A binder for a helical protein surface has to solve two problems at once. The target here, a YlbF family regulator from a Bacillota bacterium, offers an epitope made almost entirely of helices. Leucine and isoleucine side chains form greasy patches that reward close, water-excluding contact. Around and between them lie glutamines, glutamates and lysines, which lose their contacts with water when covered and need a polar or oppositely charged partner in return. The binder is an antibody Fv, a VH paired with a VL. All structures and effects described below were computed from modelled interfaces, and none was measured, so whether any of these designs really binds is unknown.

Target sequence: MSVKEKAKDLALSIKESEEFRNLKSAEARLSLDPGAQDLLLELKQKQHRILLAQQTGQQIQEAEIKAIEQLQTQLKLNTTLQALQKAQGELEKLMQEVNETIARELAQ

Starting antibody, VH then VL: VH: QVQLQESGPGLVKPSETLSLTCSISGVSVSSSQWSWIRQSPGKGLEWIGYIYGGGNANYNPSLKSRLTISVDTSKNQFSLKITSVTAADTAVYYCASDRVLLLNTLAYWGQGTPVTVSS VL: EIVLTQSPATLSVSPGGRASLSCRASQSVYFFLSWYQQKPGQAPRLVIYGSSDLATDISPRFSGSRSGTDFNLTISRMQSGDFAVYFCQQIYKLPRTFGQGTKLEIK

Structure prediction before any mutation:
């Protein structure tokens, strides 16, 4: 079996992992949750305003900062977004473990 | 899911151009903010600059005249060039990104690539 | 530019103990401060963002706090994997800046 075919088998095993399935489940849940989608949109809009203010040297107003703090609290309480964040982190950890295993085996 | 990997020459001669590339997987280079950071014994961690969503870059003023950060969407990569390098540019170079859903944090880092400026 | 001053430069703590690391900003950065952990030969790893929010997969033994321009990272029940160098970073104003680091070592 070629290196390419072994890599394909590895990818199939990753797709069968709990980590990958949880990510797909969390993405599907987000697609069906308008409230979580609205919070994510508001976060992106506020993040863009902050980045623009930083680029142009403009001061971020105190009221905007307080609104961002409130939004962060709402995001932390939203279970759909919590599940997505957790799933993304767990898959990233799995992928790092895979890469480290390959690197260790190549160094023998 | 998001992975970053730096690549480029580990040795660069003085007065030449340091050129590094960060390969991104798991997300489109156009969908996020991407930063270059370097680390040296003399200066510690130093933010070099970022590029947002494939838009214009923002650079550390101390390096701005020598810097270019750019995106190649076809290869899902972003790059760093520093012209007219000196020994002061010797460092480990990292590429890094925000995690989706987090307010502007460097949640994902590459492994780092050491660059030495020497004759 | 905003200077972040970390103290102490080195902190010795026994396993199971509690560490408190300080980062002071030269001007207000509000909550836009993050903490990173770096072990030898590795990239920094995000621990705390938004001054007090725990990053994904980080133990709740880590906590961050802010009082004005003074920020603290606290690690309770120190484990072997917690001995590292810790950096704070502000992202409120360009250029984004890091503190010089605090080395947390075994006593």
């Amino acid at each position: 079996m070629s290196v390419k075919e072994k890599a394909k088998d590895l990818a199939l095993s990753i797709k069968e992992s709990e980590e990958f399935r949880n990510l797909k489940s969390a993405e599907a849940r987000l697609s069906l949750d308008p409230g979580a989608q609205d919070l994510l949109l508001e976060l992106k809009q506020k993040q863009h305003r902050i980045l623009l203010a930083q680029q142009t040297g403009q001061q971020i107003q105190e009221a905007e900062i307080k609104a961002i703090e409130q939004l962060q609290t709402q995001l932390k309480l939203n279970t759909t977004l919590q599940a997505l964040q957790k799933a993304q982190g767990e898959l990233e950890k799995l992928m790092q473990e895979v890469n480290e295993t390959i690197a260790r085996e190549l160094a023998q | 899911q998001v992975q970053l990997q730096e690549s480029g020459p580990g040795l660069v001669k003085p007065s030449e151009t340091l050129s590094l590339t960060c390969s991104i997987s798991g997300v489109s280079v156009s969908s996020s903010q991407w930063s270059w950071i370097r680390q040296s014994p003399g200066k510690g961690l130093e933010w070099i600059g970022y590029i947002y969503g494939g838009g214009n870059a923002n650079y550390n003023p101390s390096l701005k005249s020598r810097l270019t950060i750019s995106v190649d969407t076809s290869k899902n990569q972003f790059s760093l060039k520093i012209t007219s390098v000196t020994a002061a540019d010797t460092a480990v170079y990292y590429c890094a990104s925000d995690r989706v859903l987090l307010l502007n944090t460097l949640a994902y880092w590459g492994q780092g690539t050491p660059v030495t400026v020497s004759s | 530019e905003i200077v972040l001053t970390q103290s102490p430069a080195t902190l010795s703590v026994s396993p199971g103990g509690r560490a408190s690391l300080s980062c002071r900003a030269s001007q207000s950065v509000y909550f836009f401060l993050s903490w990173y952990q770096q072990k030898p030969g590795q990239a920094p790893r995000l621990v705390i963002y938004g001054s007090s929010d725990l990053a994904t997969d980080i133990s709740p033994r880590f906590s961050g706090s802010r009082s004005g321009t003074d920020f603290n990272l606290t690690i309770s029940r120190m484990q072997s994997g917690d001995f590292a160098v810790y950096f704070c970073q502000q992202i409120y104003k360009l250029p984004r800046t890091f503190g010089q680091g605090t080395k947390l070592e075994i006593k």

Residues are numbered sequentially along each chain, not by an antibody scheme. The starting antibody was the first template, and each mutant was compared with the template of the moment.

The first mutant carried one substitution in CDR-L1, VL Phe31 to Leu. It was predicted to be damaging, so the template stayed as it was. Phe31 had packed on the target's Ile65, Ile68 and Glu69, whereas Leu31 could not be placed with confidence. Leucine is still greasy but smaller and not aromatic, which probably left this patch less well covered.

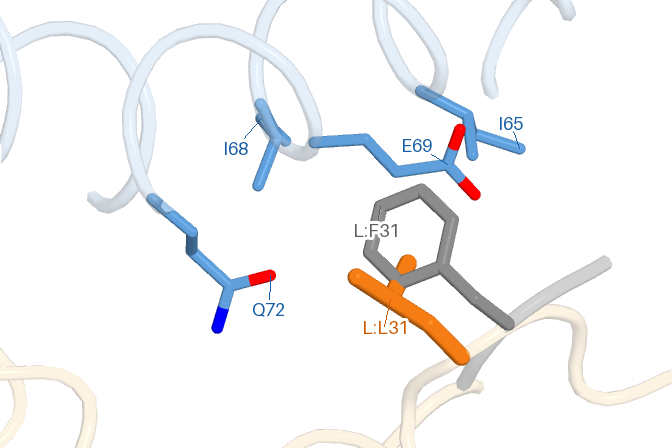
Close-up of VL Phe31 to Leu, with the old side chain in gray, the new one in orange and the target's Ile65, Ile68, Glu69 and Gln72 in blue. Throughout, dashed lines are the polar contacts of just the one model drawn; only those that persist from model to model count as bonds in the text.

Next came VL Arg96 to Asn in CDR-L3. This substitution was predicted to be tolerated, with no real change, and it was not carried forward. Arg96 had only grazed the target's Leu51 and Gln54, and Asn96 made a similarly light contact with Gln54. Little was at stake here, which may be why losing a positive charge cost so little.

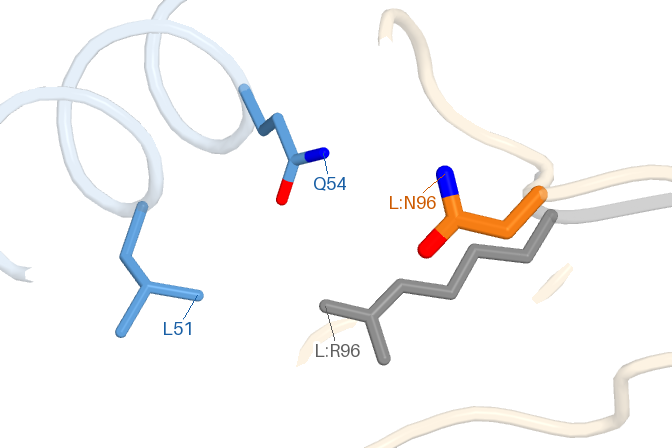
Close-up of VL Arg96 to Asn beside the target's Leu51 and Gln54.

The following mutant combined VH Tyr50 to Val in CDR-H2, VH Leu103 to Ile in CDR-H3 and VL Tyr92 to Asp in CDR-L3. By the model it was less likely to bind, and the template was kept. Leu103 had packed on the target's Leu43, Gln47 and Gln72. Tyr92 had packed on Ile60 and hydrogen-bonded to Gln54 through its backbone, while Tyr50 made only slight contact. None of the three replacements had a reliable modelled position. A charged Asp beside an isoleucine is a plausible liability, but the trio cannot be separated.

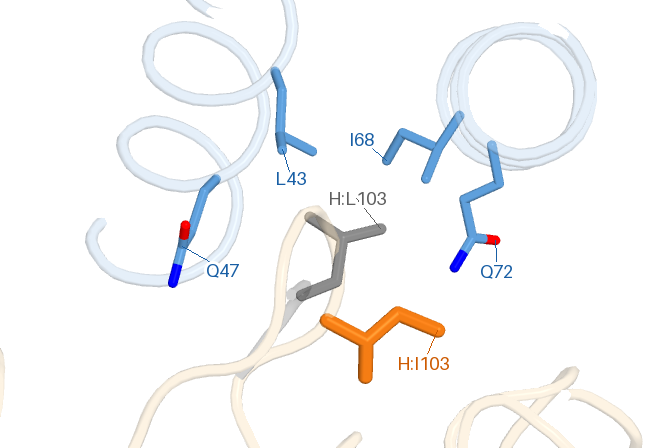
Close-up of VH Leu103 to Ile, laid onto the earlier design's pose, with the target's Leu43, Gln47, Ile68 and Gln72.

VL Tyr92 to Asp appeared again, now with VH Leu101 to Ala in CDR-H3 and VL Phe31 to Met in CDR-L1. This mutant too was inferior by the score, and the template did not change. Leu101 had lightly touched the target's Leu40, Leu43 and Leu81, and Phe31 and Tyr92 held the contacts already described. The model gave no trustworthy placement for any of the new side chains. Lost greasy surface is a likely contributor, though the blame cannot be divided.

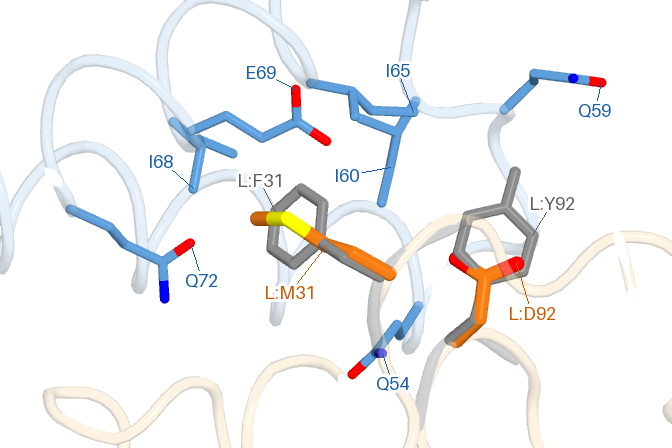
Close-up of VL Phe31 to Met and VL Tyr92 to Asp, laid onto the earlier design's pose, with the target's Gln54, Gln59, Ile60, Ile65, Ile68, Glu69 and Gln72.

A single substitution followed in CDR-H3, VH Asn104 to Leu. It was predicted to be strongly advantageous, and Leu104 entered the template. Asn104 had made only passing contact with the target's Gln47, Leu51 and Gln54; Leu104 packed on Gln47, Ile50 and Leu51. The likely reason is that a greasy side chain suits these aliphatic neighbours better than a polar amide. Elsewhere, VH Val100 now packed on the target's Leu43 and Lys44, and VH Gln3 on Met95.

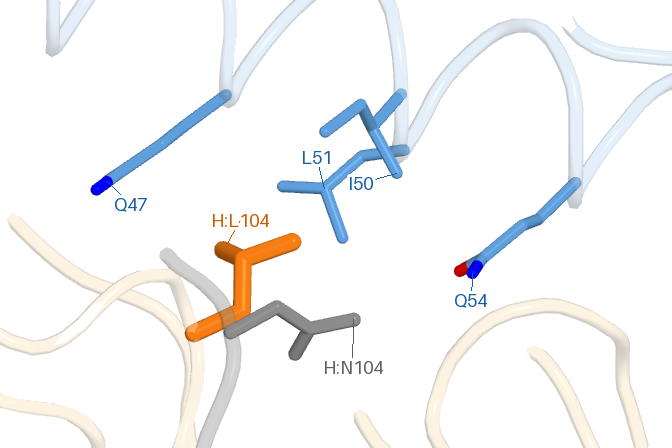
Close-up of VH Asn104 to Leu with the target's Gln47, Ile50, Leu51 and Gln54.

On that new template, one mutant joined VH Ala107 to His in CDR-H3, VL Tyr30 to Ile in CDR-L1 and VL Thr56 to Glu in CDR-L2. It scored far below the template, which remained in place. His107 gained a hydrogen bond to the target's Glu92, but Ile30 kept only the packing on Ile65 and lost that on Glu62. Thr56 had hydrogen-bonded to the backbone of Gln85 and packed on Lys86 and Gly89; Glu56 merely packed on Gln85. VH Gln1 and Gln3 also lost their packing. The lost contacts fit the result, without showing which substitution mattered most.

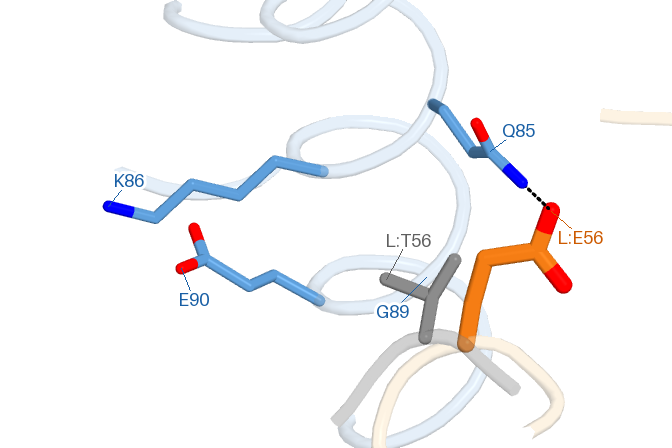
Close-up of VL Thr56 to Glu with the target's Gln85, Lys86, Gly89 and Glu90.

VL Leu94 to Ala, in CDR-L3, was tested alone. It was predicted to be tolerated, leaving the score about level, and Leu94 was retained. Leu94 had packed on the target's Gln54, which the smaller Ala94 scarcely reached. Meanwhile VH Asn58 gained a hydrogen bond to the backbone of Gln54, and VL Asp57 lost one to the backbone of Glu90. This edge contact with a polar residue was probably worth little.

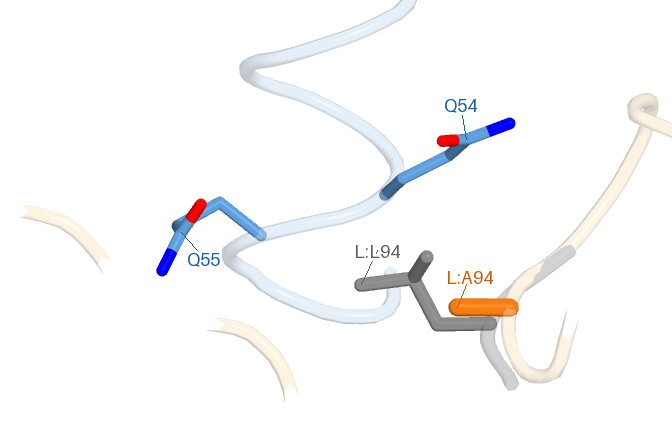
Close-up of VL Leu94 to Ala with the target's Gln54 and Gln55.

The next mutant brought together VH Leu102 to Phe and VH Leu104 to Gly, both in CDR-H3, and VL Phe32 to Met in CDR-L1. It was expected to be a much weaker binder, and the template stood. Leu104 had packed on the target's Gln47, Ile50 and Leu51, and Phe32 on Ile50 and Ile65; Leu102 had just touched Gln85. No replacement settled into a dependable pose. Glycine has no side chain to cover the aliphatic patch, a probable part of the loss but not an isolated one.

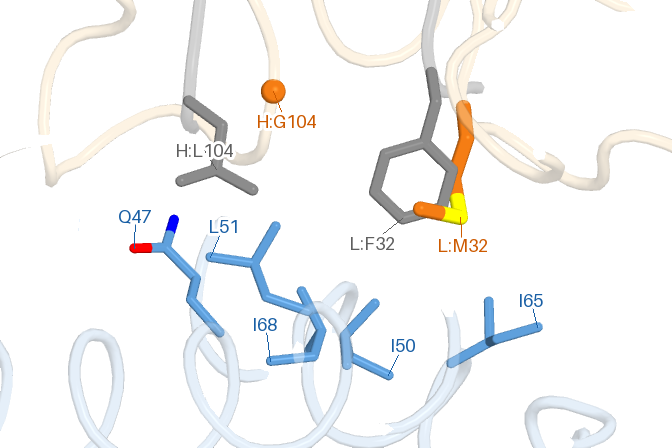
Close-up of VL Phe32 to Met and VH Leu104 to Gly with the target's Gln47, Ile50, Leu51, Ile65 and Ile68.

Then came VH Arg99 to Asn in CDR-H3 with VL Ile91 to Pro and VL Arg96 to Thr in CDR-L3. This mutant was superior by the score, and all three substitutions joined the template. The contacts were mixed. Arg99 gave up a salt bridge with the target's Glu92, but Asn99 hydrogen-bonded to Gln88. Pro91 kept the backbone hydrogen bond to Gln54, while Thr96 lost the one Arg96 had made to that residue. VH Tyr50 and Asp98 gained hydrogen bonds to Gln54 and Gln47. These new polar pairings may have outweighed the losses, but no single substitution can take the credit.

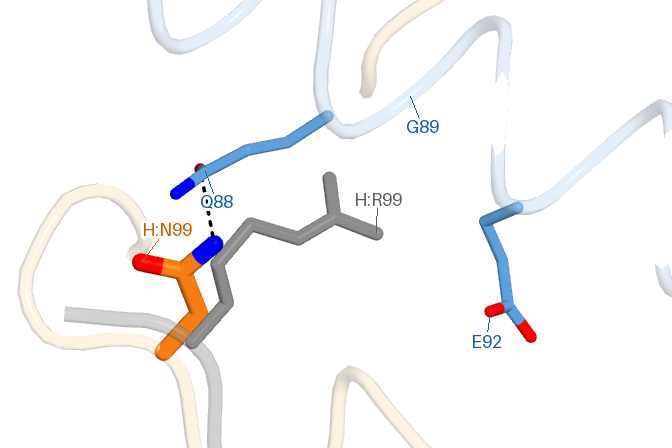
Close-up of VH Arg99 to Asn with the target's Gln88, Gly89 and Glu92.

Another triple mutant paired VH Asn58 to Gly in CDR-H2 and VH Tyr108 to His in CDR-H3 with VL Thr56 to Asn in CDR-L2. It was predicted to be severely damaging, and nothing was carried forward. Gly58 and His108 only skimmed the target's Gln55 and Glu92, on which Asn58 and Tyr108 had packed. Asn56 kept the hydrogen bond to the backbone of Gln85. VH Tyr52 lost its hydrogen bond to His48. The smaller side chains at 58 and 108 probably covered less of the target, though their shares are unknown.

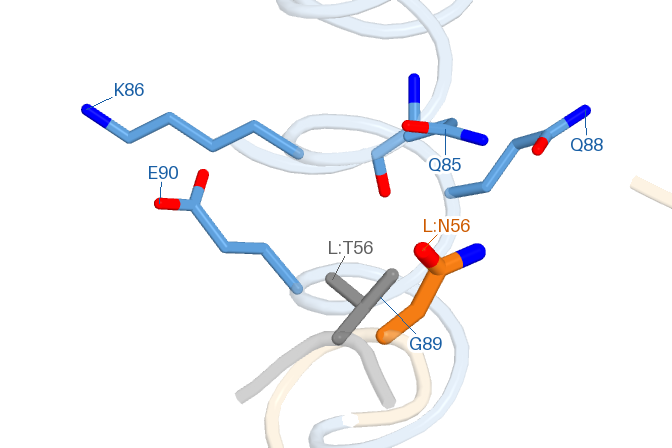
Close-up of VL Thr56 to Asn with the target's Gln85, Lys86, Gln88, Gly89 and Glu90.

The same light-chain position was then changed by itself, VL Thr56 to Tyr. The mutant scored level with the template, and Thr56 was kept. Tyr56 lost the hydrogen bond to the backbone of Gln85 and the packing on Lys86, but it packed on the target's Gly89 and Glu92. VH Gln1 also gained a hydrogen bond to Glu92. Gains and losses seem to have roughly cancelled.

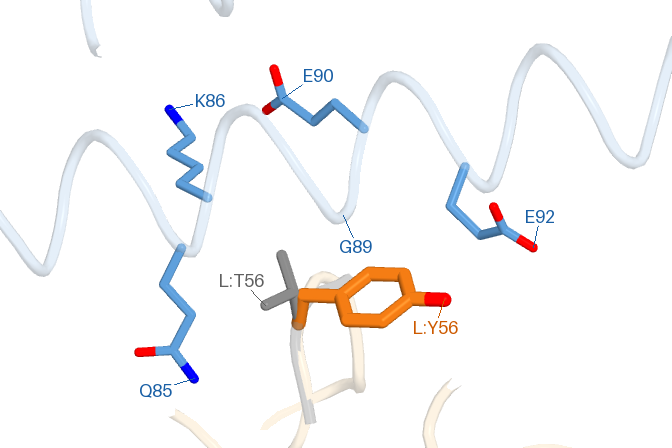
Close-up of VL Thr56 to Tyr with the target's Gln85, Lys86, Gly89, Glu90 and Glu92.

VH Tyr108 to Arg in CDR-H3, VL Tyr30 to Phe in CDR-L1 and VL Asp53 to Ile in CDR-L2 made up the next mutant. By the model it was far less likely to bind, so the template was unchanged. Tyr108 had packed on the target's Glu92, Tyr30 on Glu62 and Ile65, and Asp53 had formed a salt bridge with Lys76. None of the new side chains was confidently positioned. Isoleucine cannot pair with a lysine's charge, which is one likely cost among three changes.

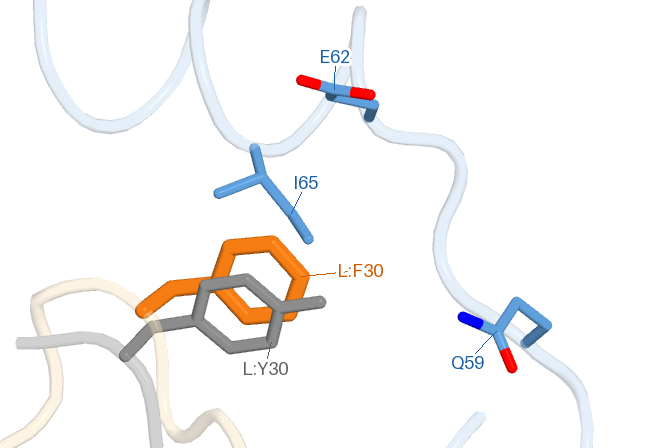
Close-up of VL Tyr30 to Phe with the target's Gln59, Glu62 and Ile65.

VH Asn56 to Trp, in CDR-H2, was a lone substitution. It was predicted to be neutral, and Asn56 stayed. Asn56 had brushed the target's Gln55, whereas Trp56 packed on His48, Leu51, Leu52 and Gln55, and VH Asn58 gained a hydrogen bond to Gln55. The contacts do not explain why so much added packing brought no predicted benefit.

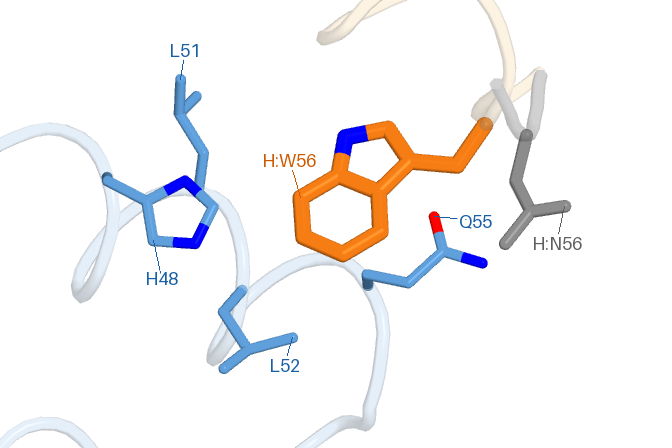
Close-up of VH Asn56 to Trp with the target's His48, Leu51, Leu52 and Gln55.

The mutant after that held VH Val100 to Asn in CDR-H3, VL Tyr49 to Asn in the framework and VL Tyr92 to His in CDR-L3. It was expected to be a much weaker binder, and the template was retained. Val100 had packed on the target's Leu43, Lys44 and Gln47; Tyr49 had hydrogen-bonded to Gln85; and Tyr92 had contacted Gln54, Gln59 and Ile60. The replacements had no well-defined modelled placement. Polar Asn100 probably suited Leu43 less well than valine did, but the three effects are entangled.

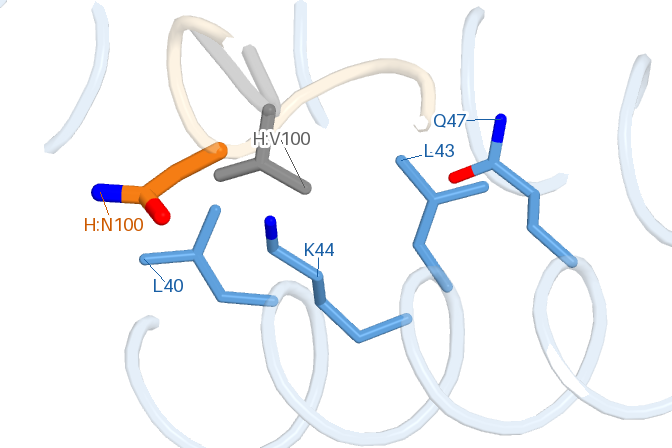
Close-up of VH Val100 to Asn with the target's Leu40, Leu43, Lys44 and Gln47.

VH Leu101 to Met in CDR-H3 was combined with VL Phe31 to Pro in CDR-L1 and VL Asp53 to Asn in CDR-L2. The mutant scored below the template and was set aside. Met101 actually widened its packing, adding the target's Leu40 and Leu81 to Leu75, Leu84 and Gln85. Pro31, however, kept only Glu69 and lost Ile65 and Ile68, and Asn53 exchanged a salt bridge with Lys76 for a hydrogen bond. Losing aromatic cover and a charge pair plausibly outweighed the gain.

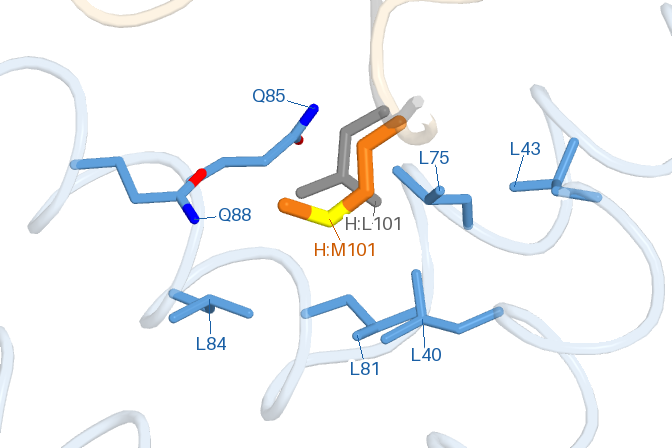
Close-up of VH Leu101 to Met with the target's Leu40, Leu43, Leu75, Leu81, Leu84, Gln85 and Gln88.

The last mutant contained VH Ser32 to Gly in CDR-H1, VH Gly53 to Asn in CDR-H2 and VL Tyr92 to Phe in CDR-L3. It was predicted to be advantageous, and all three substitutions entered the template. Phe92 lost the hydrogen bond to the target's Gln59, kept the backbone one to Gln54 and packed on Ile65 as well as Ile60. Position 32 had no steady contact before or after, and Asn53 merely grazed His48. The extra greasy contact may have helped, but the substitutions were not tested apart.

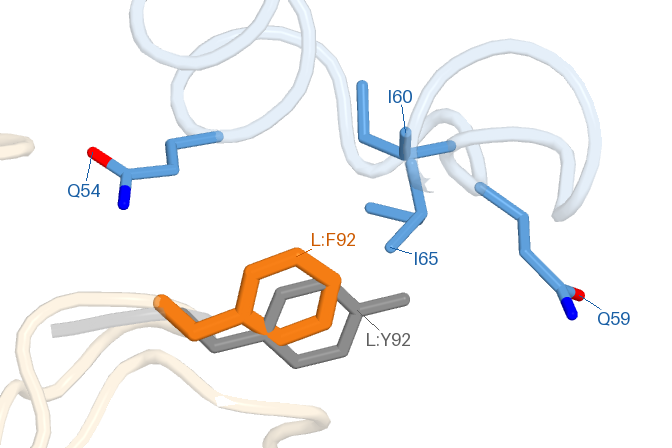
Close-up of VL Tyr92 to Phe with the target's Gln54, Gln59, Ile60 and Ile65.

That mutant was the overall best, and it was predicted to be far superior to the starting antibody. It carried Gly32, Asn53, Asn99 and Leu104 in VH, and Pro91, Thr96 and Phe92 in VL.

Final design, VH then VL: VH: QVQLQESGPGLVKPSETLSLTCSISGVSVSSGQWSWIRQSPGKGLEWIGYIYNGGNANYNPSLKSRLTISVDTSKNQFSLKITSVTAADTAVYYCASDNVLLLLTLAYWGQGTPVTVSS VL: EIVLTQSPATLSVSPGGRASLSCRASQSVYFFLSWYQQKPGQAPRLVIYGSSDLATDISPRFSGSRSGTDFNLTISRMQSGDFAVYFCQQPFKLPTTFGQGTKLEIK

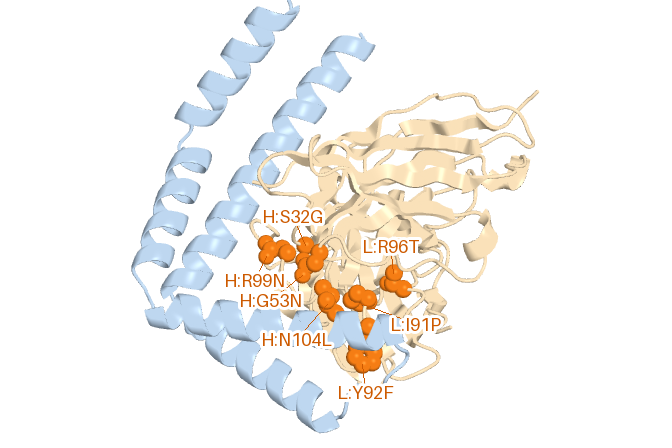
The whole final complex, with the target in pale blue, the binder in pale orange and the side chains that differ from the start shown as orange spheres.

Taken together, the predictions favored a binder that meets this target's aliphatic patches with greasy side chains. The clearest case was VH 104, where leucine beside the target's Ile50 and Leu51 far surpassed asparagine. VL 31 favored phenylalanine against Ile65 and Ile68: leucine fell short alone, and methionine and proline appeared only in losing combinations. At VL 92, phenylalanine came with an improved set, while aspartate and histidine came with weaker ones, so an aromatic residue looks the safer choice. VH Val100, Leu101 and Leu103 are also best left greasy, though their replacements were never tested alone.

The polar surroundings called for matched partners. VL Asp53 opposite the target's Lys76 is worth keeping, since isoleucine and asparagine both appeared in losing sets. VH Asn99, facing Gln88, belonged to a winning set even though a salt bridge was given up, so a charge pair is not always the better bargain. VH Tyr108 and VL Tyr30 also merit caution, as every mutant that changed them was predicted to be worse.

Other positions were more forgiving. Single substitutions at VL 94, VL 96, VL 56 and VH 56 changed little, although glutamate and asparagine at VL 56 came only in losing combinations. The tryptophan at VH 56 carries a broader lesson: more contact did not by itself mean stronger predicted binding. What the predictions warned against most was leaving the aliphatic patches to small or polar side chains, and changing several contact residues at once, which often scored poorly and hid the cause.